The target is FlgN from Caproiciproducens, a member of a family of chaperones that assist the export of bacterial flagellar proteins. Its site is a long, mostly helical surface where hydrophobic side chains lie among charged and polar ones. The binder is a helical miniprotein of 94 residues. All structures and binding outcomes described here come from computational prediction, not from experiment.

Target sequence: MINGQLSEQLLHFFQNYLLFYKEFLSIEAEKFEDLSRNNLRSLDDRVKQEQAYLLKLRGLEIEREKLVGKTGDPKTTFRQLIPLFDEPYRKEIKAIYDELSNVLLDLREMNRRCNYLTEIKLHNVEVTLNKIKNNPELQNMYNAKAKEGKIPPSVLSMKI

Starting binder: MSDEEEDELFEELLRRLEEFERSRRGRRGDEKEILSDAIKIVKFVINRYGNRNSIVIVKLAYQAIIFALVKIVSDWDDLFDSIEDFFDGPWSKN

Computed backbone of the complex, before any changes:
Amino acid sequence: MINGQLSEQLLHFFQNYLLFYKEFLSIEAEKFEDLSRNNLRSLDDRVKQEQAYLLKLRGLEIEREKLVGKTGDPKTTFRQLIPLFDEPYRKEIKAIYDELSNVLLDLREMNRRCNYLTEIKLHNVEVTLNKIKNNPELQNMYNAKAKEGKIPPSVLSMKI
Amino acid sequence: MSDEEEDELFEELLRRLEEFERSRRGRRGDEKEILSDAIKIVKFVINRYGNRNSIVIVKLAYQAIIFALVKIVSDWDDLFDSIEDFFDGPWSKN
């Protein structure tokens, strides 16, 4: 059984752990919206925000292993850890486990959707730029259409 | 778009290129290749079409840089692997 002092440390840690992953999910959901709307300036800002959060979360994973290691084996899984607590800590840790499991599933799915959409958008833009580079007639068409306002709205609406 | 606005877009694109160059330092070979390809396309476009008659092409190039950077920074495999090991495999409610 985990002593009261270590139980308080772990509970506090896992409360913060859940909070950071909920924040991460919110950021990833906003990234999906930025991608969907071609909101490039917001997306650029989002990239910087995510890099900062990713570094924090990687540090958080290192701290998790250290704290779990104080219970015995640092490789103890979350499910194996729950019954090592006495009440009321066990009930509180179990609630965090349940909520965090849902948050992590949602985060993984949202990240997969963002990555898929990013791949499509990057590919389409690269193909278009390579066609312009390799075809003078298409180059003239884009230049003429831009001056006459005939370029597709999605291209003209991108934010810097 | 006015000449001042085109100059501002061009200057912002150059600033973003320098940030891309810094961000690719220390990255793996495949990540460096993706970012390098995007940078080459942007530099080609700027060199060939860097006047106001090419603003749509400059915007397309900027789009390529942003999406390439998003692709590079969205590699969370190591993070998810660590979490999955802690949770006994894929996140499930079982």
């Amino acid at each position: 059984m985990i002593n009261g002092q270590l139980s308080e440390q772990l509970l506090h840690f896992f409360q913060n752990y859940l909070l950071f992953y909920k924040e991460f999910l919110s950021i990833e959901a906003e990234k999906f919206e930025d991608l969907s709307r071609n909101n490039l300036r917001s997306l650029d800002d989002r990239v910087k925000q995510e890099q900062a959060y990713l570094l924090k979360l990687r540090g958080l994973e290192i701290e998790r292993e250290k704290l779990v290691g104080k219970t015995g084996d640092p490789k103890t899984t979350f499910r194996q850890l729950i019954p090592l607590f006495d009440e009321p800590y066990r009930k509180e840790i179990k609630a965090i486990y349940d909520e965090l499991s849902n948050v992590l599933l949602d985060l993984r799915e949202m990240n997969r959707r963002c990555n898929y959409l990013t791949e499509i958008k990057l590919h389409n833009v690269e193909v278009t730029l390579n066609k312009i580079k390799n075809n003078p007639e298409l180059q003239n068409m884009y230049n003429a259409k831009a001056k006459e306002g005939k370029i597709p709205p999605s291209v003209l609406s991108m934010k810097i | 778009m006015s000449d001042e606005e085109e100059d501002e877009l061009f200057e912002e694109l150059l600033r973003r290129l320098e940030e891309f160059e810094r961000s690719r330092r220390g990255r793996r070979g495949d990540e460096k290749e993706i970012l390098s390809d995007a940078i080459k396309i942007v530099k080609f476009v700027i060199n060939r079409y860097g006047n106001r008659n090419s603003i749509v092409i400059v915007k397309l190039a900027y789009q390529a840089i942003i999406f390439a950077l998003v692709k590079i920074v969205s590699d969370w495999d190591d993070l998810f692997d660590s979490i999955e090991d802690f949770f006994d495999g894929p996140w499930s409610k079982n």

Substitutions are always in the binder. Each design is built on, and compared with, the template: the best design so far, initially the starting binder.

The first design, Phe44Ser + Phe67Leu, leaves predicted binding essentially unchanged. In helix 2, serine only grazes target Lys133, where phenylalanine rested. In helix 3, Leu67 keeps target Lys121 and Leu122 but gives up Leu35, Leu40, Leu43 and Val125. New hydrogen bonds elsewhere, including one from binder Tyr62 to target Asp44, may offset the lost packing.

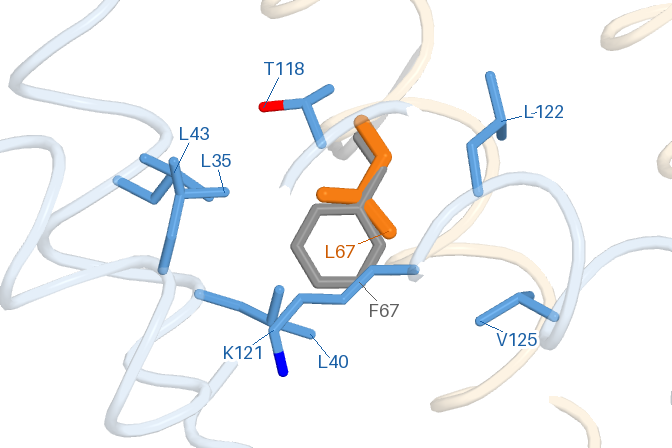
Phe67Leu beside target Leu40, Lys121 and Leu122, with the old side chain in gray, the new one in orange and target residues in blue. Each close-up shows one of several predicted models, with close polar atoms joined by dashes; only those that persist from model to model count as bonds in the text.

Ser54Glu + Phe67Trp + Glu84Asp comes out behind in the prediction. Trp67 meets the same target residues as phenylalanine, and Asp84 preserves the salt bridge to target Arg108. In the loop before helix 3, Glu54 loses serine's faint touch on target Asn143. Binder helix 4 also sheds some packing, but the contacts single out no cause.

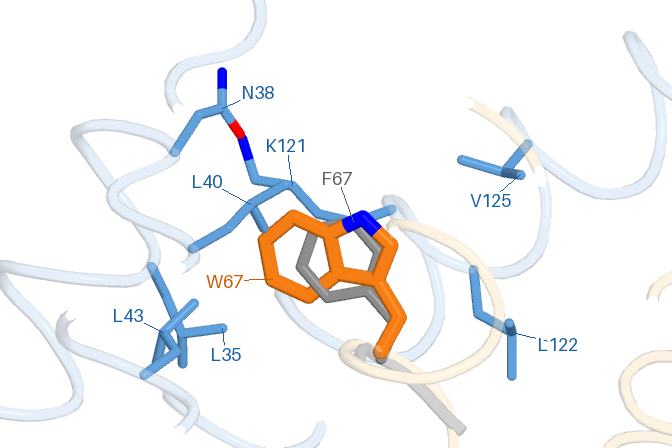
Phe67Trp among target Leu35, Leu40, Leu43, Lys121, Leu122 and Val125.

Tyr62Ile + Ala68Leu, both in helix 3, scores level with the template. Isoleucine loses the ring's contacts with target Leu40 and Ile160, while Leu68 settles against target Leu122, which alanine hardly reached. The loss and gain may cancel, or neither may matter much.

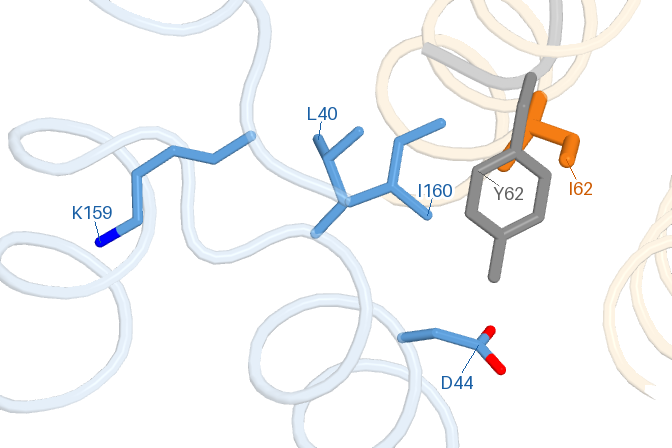
Tyr62Ile near target Leu40, Asp44 and Ile160.

With Arg27Glu + Leu60Met + Leu79Ile, the prediction hardly moves. The longer Met60 in helix 3 adds target Thr128 and Ile132 to its contact with Leu129. Ile79 in helix 4 firms up against target Leu54 and Leu57, although binder Trp76 loses that same Leu54. Loop residue Glu27 drops arginine's marginal contact with target Gln51. Touching more residues does not necessarily bring a predicted gain.

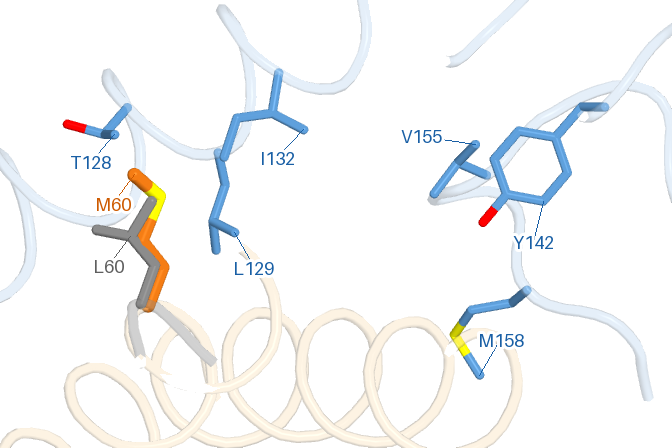
Leu60Met beside target Thr128, Leu129 and Ile132.

Predicted binding is also unchanged for Ile41Leu + Gln63Met + Lys93Arg. Leu41 in helix 2 reaches target Lys133 as well as Leu129, while Met63 in helix 3 keeps target Leu40 and Val125 but loses Met158. Near the binder's C-terminus, Arg93 lies against target Leu105 and forms a salt bridge with Asp106, where lysine had no stable partner. Such a peripheral pair may be worth little because water competes for both charges.

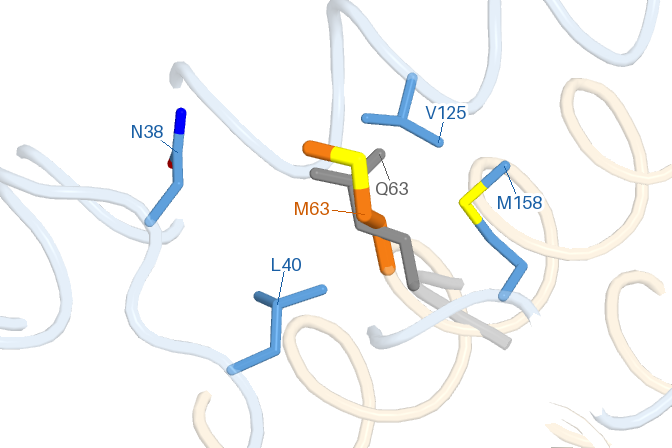
Gln63Met near target Leu40, Val125 and Met158.

Glu12Asp + Phe44Leu + Glu84Gln comes out even with the template. The shorter Asp12 in helix 1 no longer reaches target Ile160, Leu44 only brushes target Lys133, and neutral Gln84 gives up the salt bridge to target Arg108. These starting contacts therefore appear dispensable.

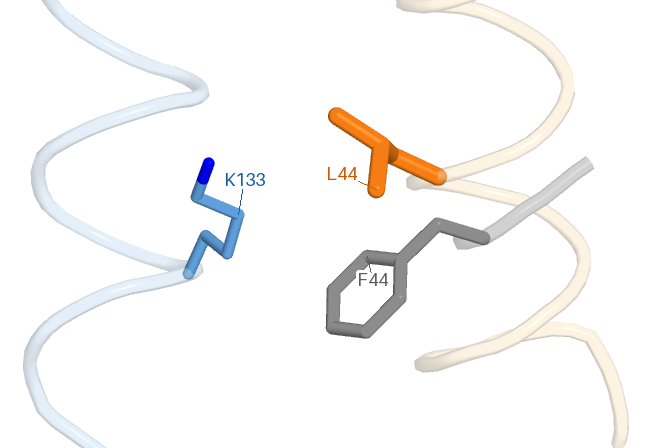
Phe44Leu next to target Lys133.

Ile57Val + Ala64Tyr + Ser74Gly, all in helix 3, scores above the template and replaces it. Ala64 only skimmed the target, whereas tyrosine lies across target Leu122, Val125, Glu126 and Leu129. Gly74 trades serine's hydrogen bond to target Lys31 for backbone hydrogen bonds to Asn111 and Asn115, and Val57 retains target Ile132. A ring covering an underused, largely hydrophobic patch is a plausible reason for the gain, but so is glycine's closer backbone approach.

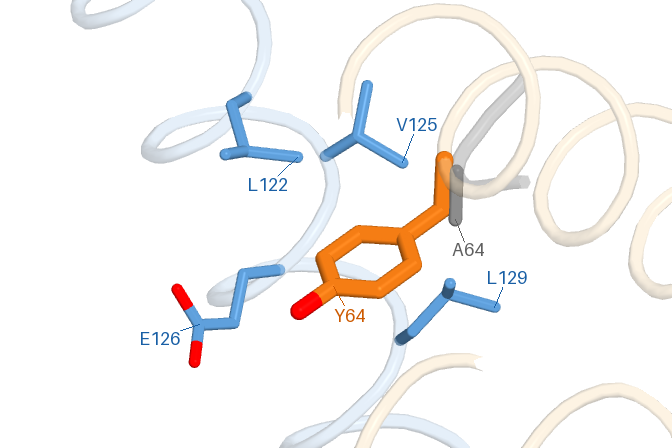
Ala64Tyr against target Leu122, Val125, Glu126 and Leu129.

Arg16Ala + Gln63Thr makes no appreciable difference to predicted binding. Alanine in helix 1 removes a salt bridge to target Asp44, but also takes away a positive charge close to target Lys48, so the effects may balance. Thr63 keeps target Leu40 and loses Val125 and Met158. Having accepted methionine too, this position looks permissive.

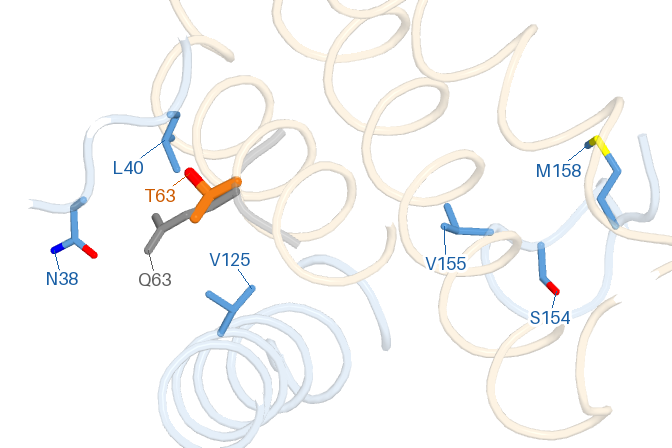
Gln63Thr near target Leu40, Val125 and Met158.

Predicted binding improves with Ser23Leu + Phe44Trp, which becomes the template. Trp44 rests on target Lys133 as phenylalanine did, and position 23 in helix 1 has no lasting target contact before or after. The contacts leave the gain unexplained. The broader ring might cover the lysine's aliphatic stem better, or leucine might stabilize its own helix.

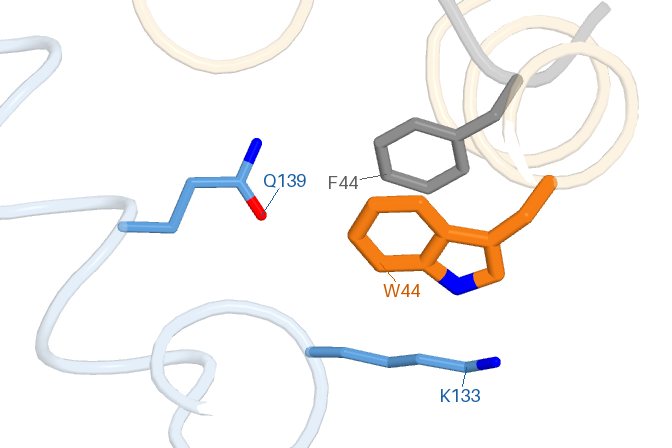
Phe44Trp beside target Lys133 and Gln139.

Ala68Pro + Leu69Tyr falls far behind in the prediction. Pro68 touches target Leu122 more firmly than alanine, and Tyr69 keeps leucine's contact with target Val47, but binder Val73 loses Val47. Since leucine was tolerated at 68, added bulk there is an unlikely cause. Proline lacks the amide hydrogen that a helix needs and probably distorts helix 3, though crowding by tyrosine could contribute.

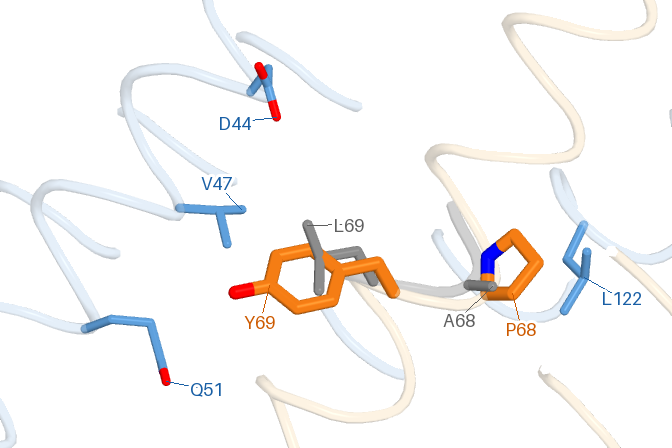
Leu69Tyr and Ala68Pro near target Val47 and Leu122.

Glu84Ser + Phe87Ser, both in helix 4, scores about the same as the template. The salt bridge to target Arg108 again disappears. Position 87 surrenders its packing with target Phe78, Tyr97, Leu100 and Leu104, leaving a backbone hydrogen bond to Tyr97. The contacts do not show why losing such a well-surrounded ring costs so little.

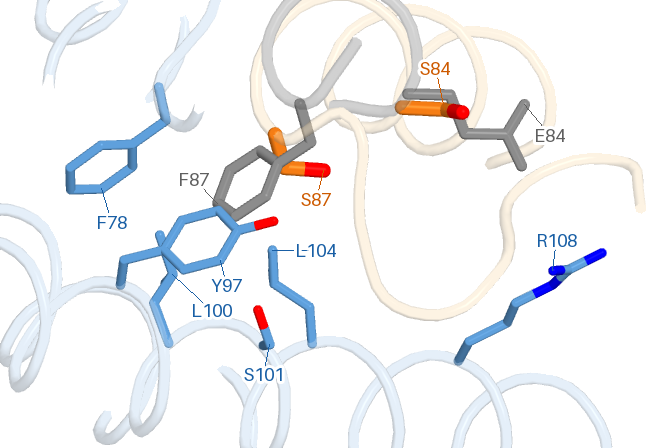
Phe87Ser and Glu84Ser near target Phe78, Tyr97, Leu100, Leu104 and Arg108.

Ile66Leu + Phe67Leu comes out ahead in the prediction and is carried forward as the template. Leu66 adds target Leu40 to isoleucine's contacts with Leu43 and Asp44, while Leu67 again withdraws to target Lys121 and Leu122. In binder helix 2, Trp44 gains target Ile132 and Gln139, and Arg48 hydrogen-bonds to Gln139. Phe67Leu brought no net gain alongside Phe44Ser, so the benefit may lie in Leu66, in how the neighboring leucines fit together, or in the earlier substitutions now around them.

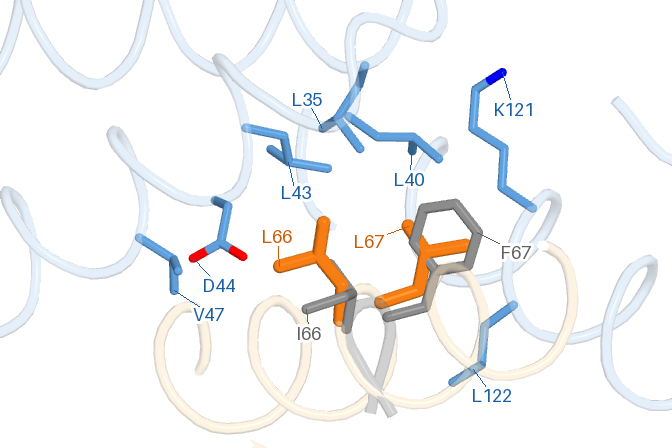
Phe67Leu and Ile66Leu among target Leu40, Leu43, Asp44, Lys121 and Leu122.

Gly26Asn + Arg48Asn reduces predicted binding. Position 26 in helix 1 has no steady target partner either way, but the short Asn48 loses arginine's hydrogen bonds to target Gln139 and Asn140. Neighboring binder Tyr49 also loses its hydrogen bond to the Gln139 backbone and its contact with target Tyr142. Loosening this polar network is the likelier cause, although replacing glycine could also strain the fold.

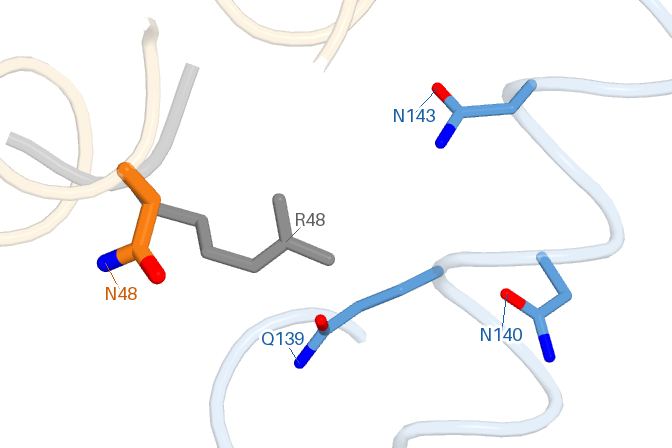
Arg48Asn near target Gln139, Asn140 and Asn143.

For Trp76Ile + Phe87Val, both in helix 4, predicted binding holds steady. Ile76 keeps target Phe24, Leu54 and Asn111 but loses Glu28, Glu50 and Leu107. Val87 keeps target Tyr97, Leu100 and Leu104 but loses Phe78 and Ser101. New salt bridges may compensate, linking binder Asp77 and Asp81 to target Arg108 and binder Asp78 to target Arg58.

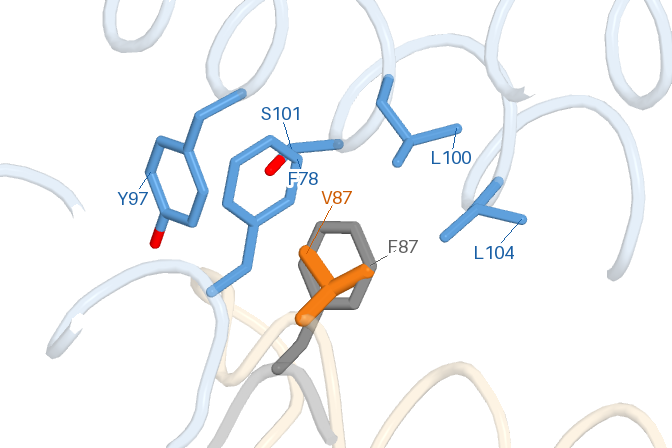
Phe87Val among target Phe78, Tyr97, Leu100, Ser101 and Leu104.

Ser54Met + Phe80Leu scores far below the template. In helix 4, Leu80 keeps target Arg108 but loses the ring's contacts with Leu107 and Asn111. Met54 adds target Asn143 to serine's contact with Tyr142, yet binder Tyr49 loses its hold on target Gln139 and Tyr142. Both larger residues tried at 54 appear in designs that fall behind, suggesting limited room, but the lost ring at 80 could matter as much.

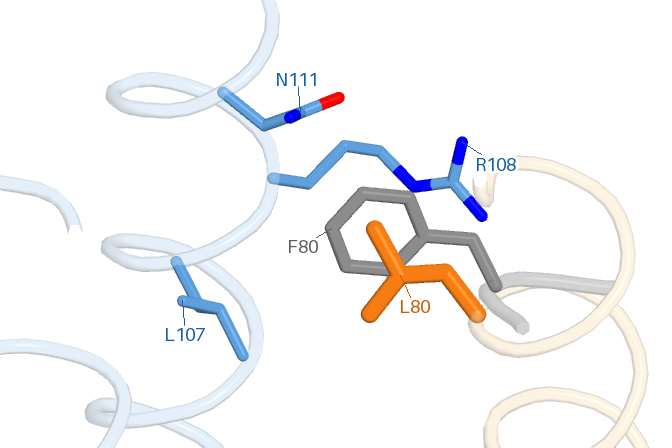
Phe80Leu beside target Leu107, Arg108 and Asn111.

The best design overall is the one that introduced Ile66Leu + Phe67Leu, and it also carries Ser23Leu, Phe44Trp, Ile57Val, Ala64Tyr and Ser74Gly. It comes out far ahead of the starting binder in the prediction, with a confidently modelled interface.

Final binder: MSDEEEDELFEELLRRLEEFERLRRGRRGDEKEILSDAIKIVKWVINRYGNRNSIVVVKLAYQYILLALVKIVGDWDDLFDSIEDFFDGPWSKN

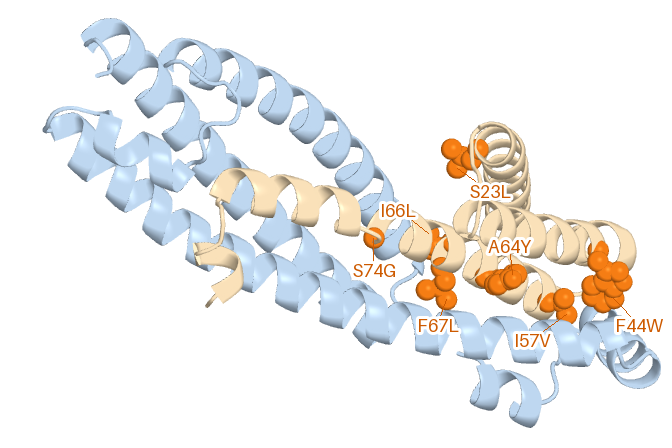
The final complex, with the target in pale blue, the binder in pale orange and side chains that differ from the start as orange spheres.

The predictions favor an unbroken helix 3 with a largely hydrophobic face. Binder Tyr64 covers the target patch from Leu122 to Leu129, Leu66 and Val70 meet target Leu43, Leu67 meets target Leu122, and Gly74 offers its backbone to target Asn111 and Asn115. On one flank, they favor a broad ring at binder 44 over target Lys133, with Arg48 and Tyr49 hydrogen-bonding around target Gln139 and a small serine at 54. On the other, helix 4 presents Trp76, Phe80, Ile83, Phe86 and Phe87. Of these, Phe80 looks prudent to keep, while 76 and 87 tolerate smaller residues.

The salt bridges from binder 16 and 84 appear optional, and adding one at 93 brings no evident benefit. The predictions argue against proline within helix 3, shortening Arg48, enlarging Ser54 and shrinking Phe80, and they give no support to tryptophan at 67 or tyrosine at 69. Because every substitution was made alongside others, these preferences remain inferences from combinations.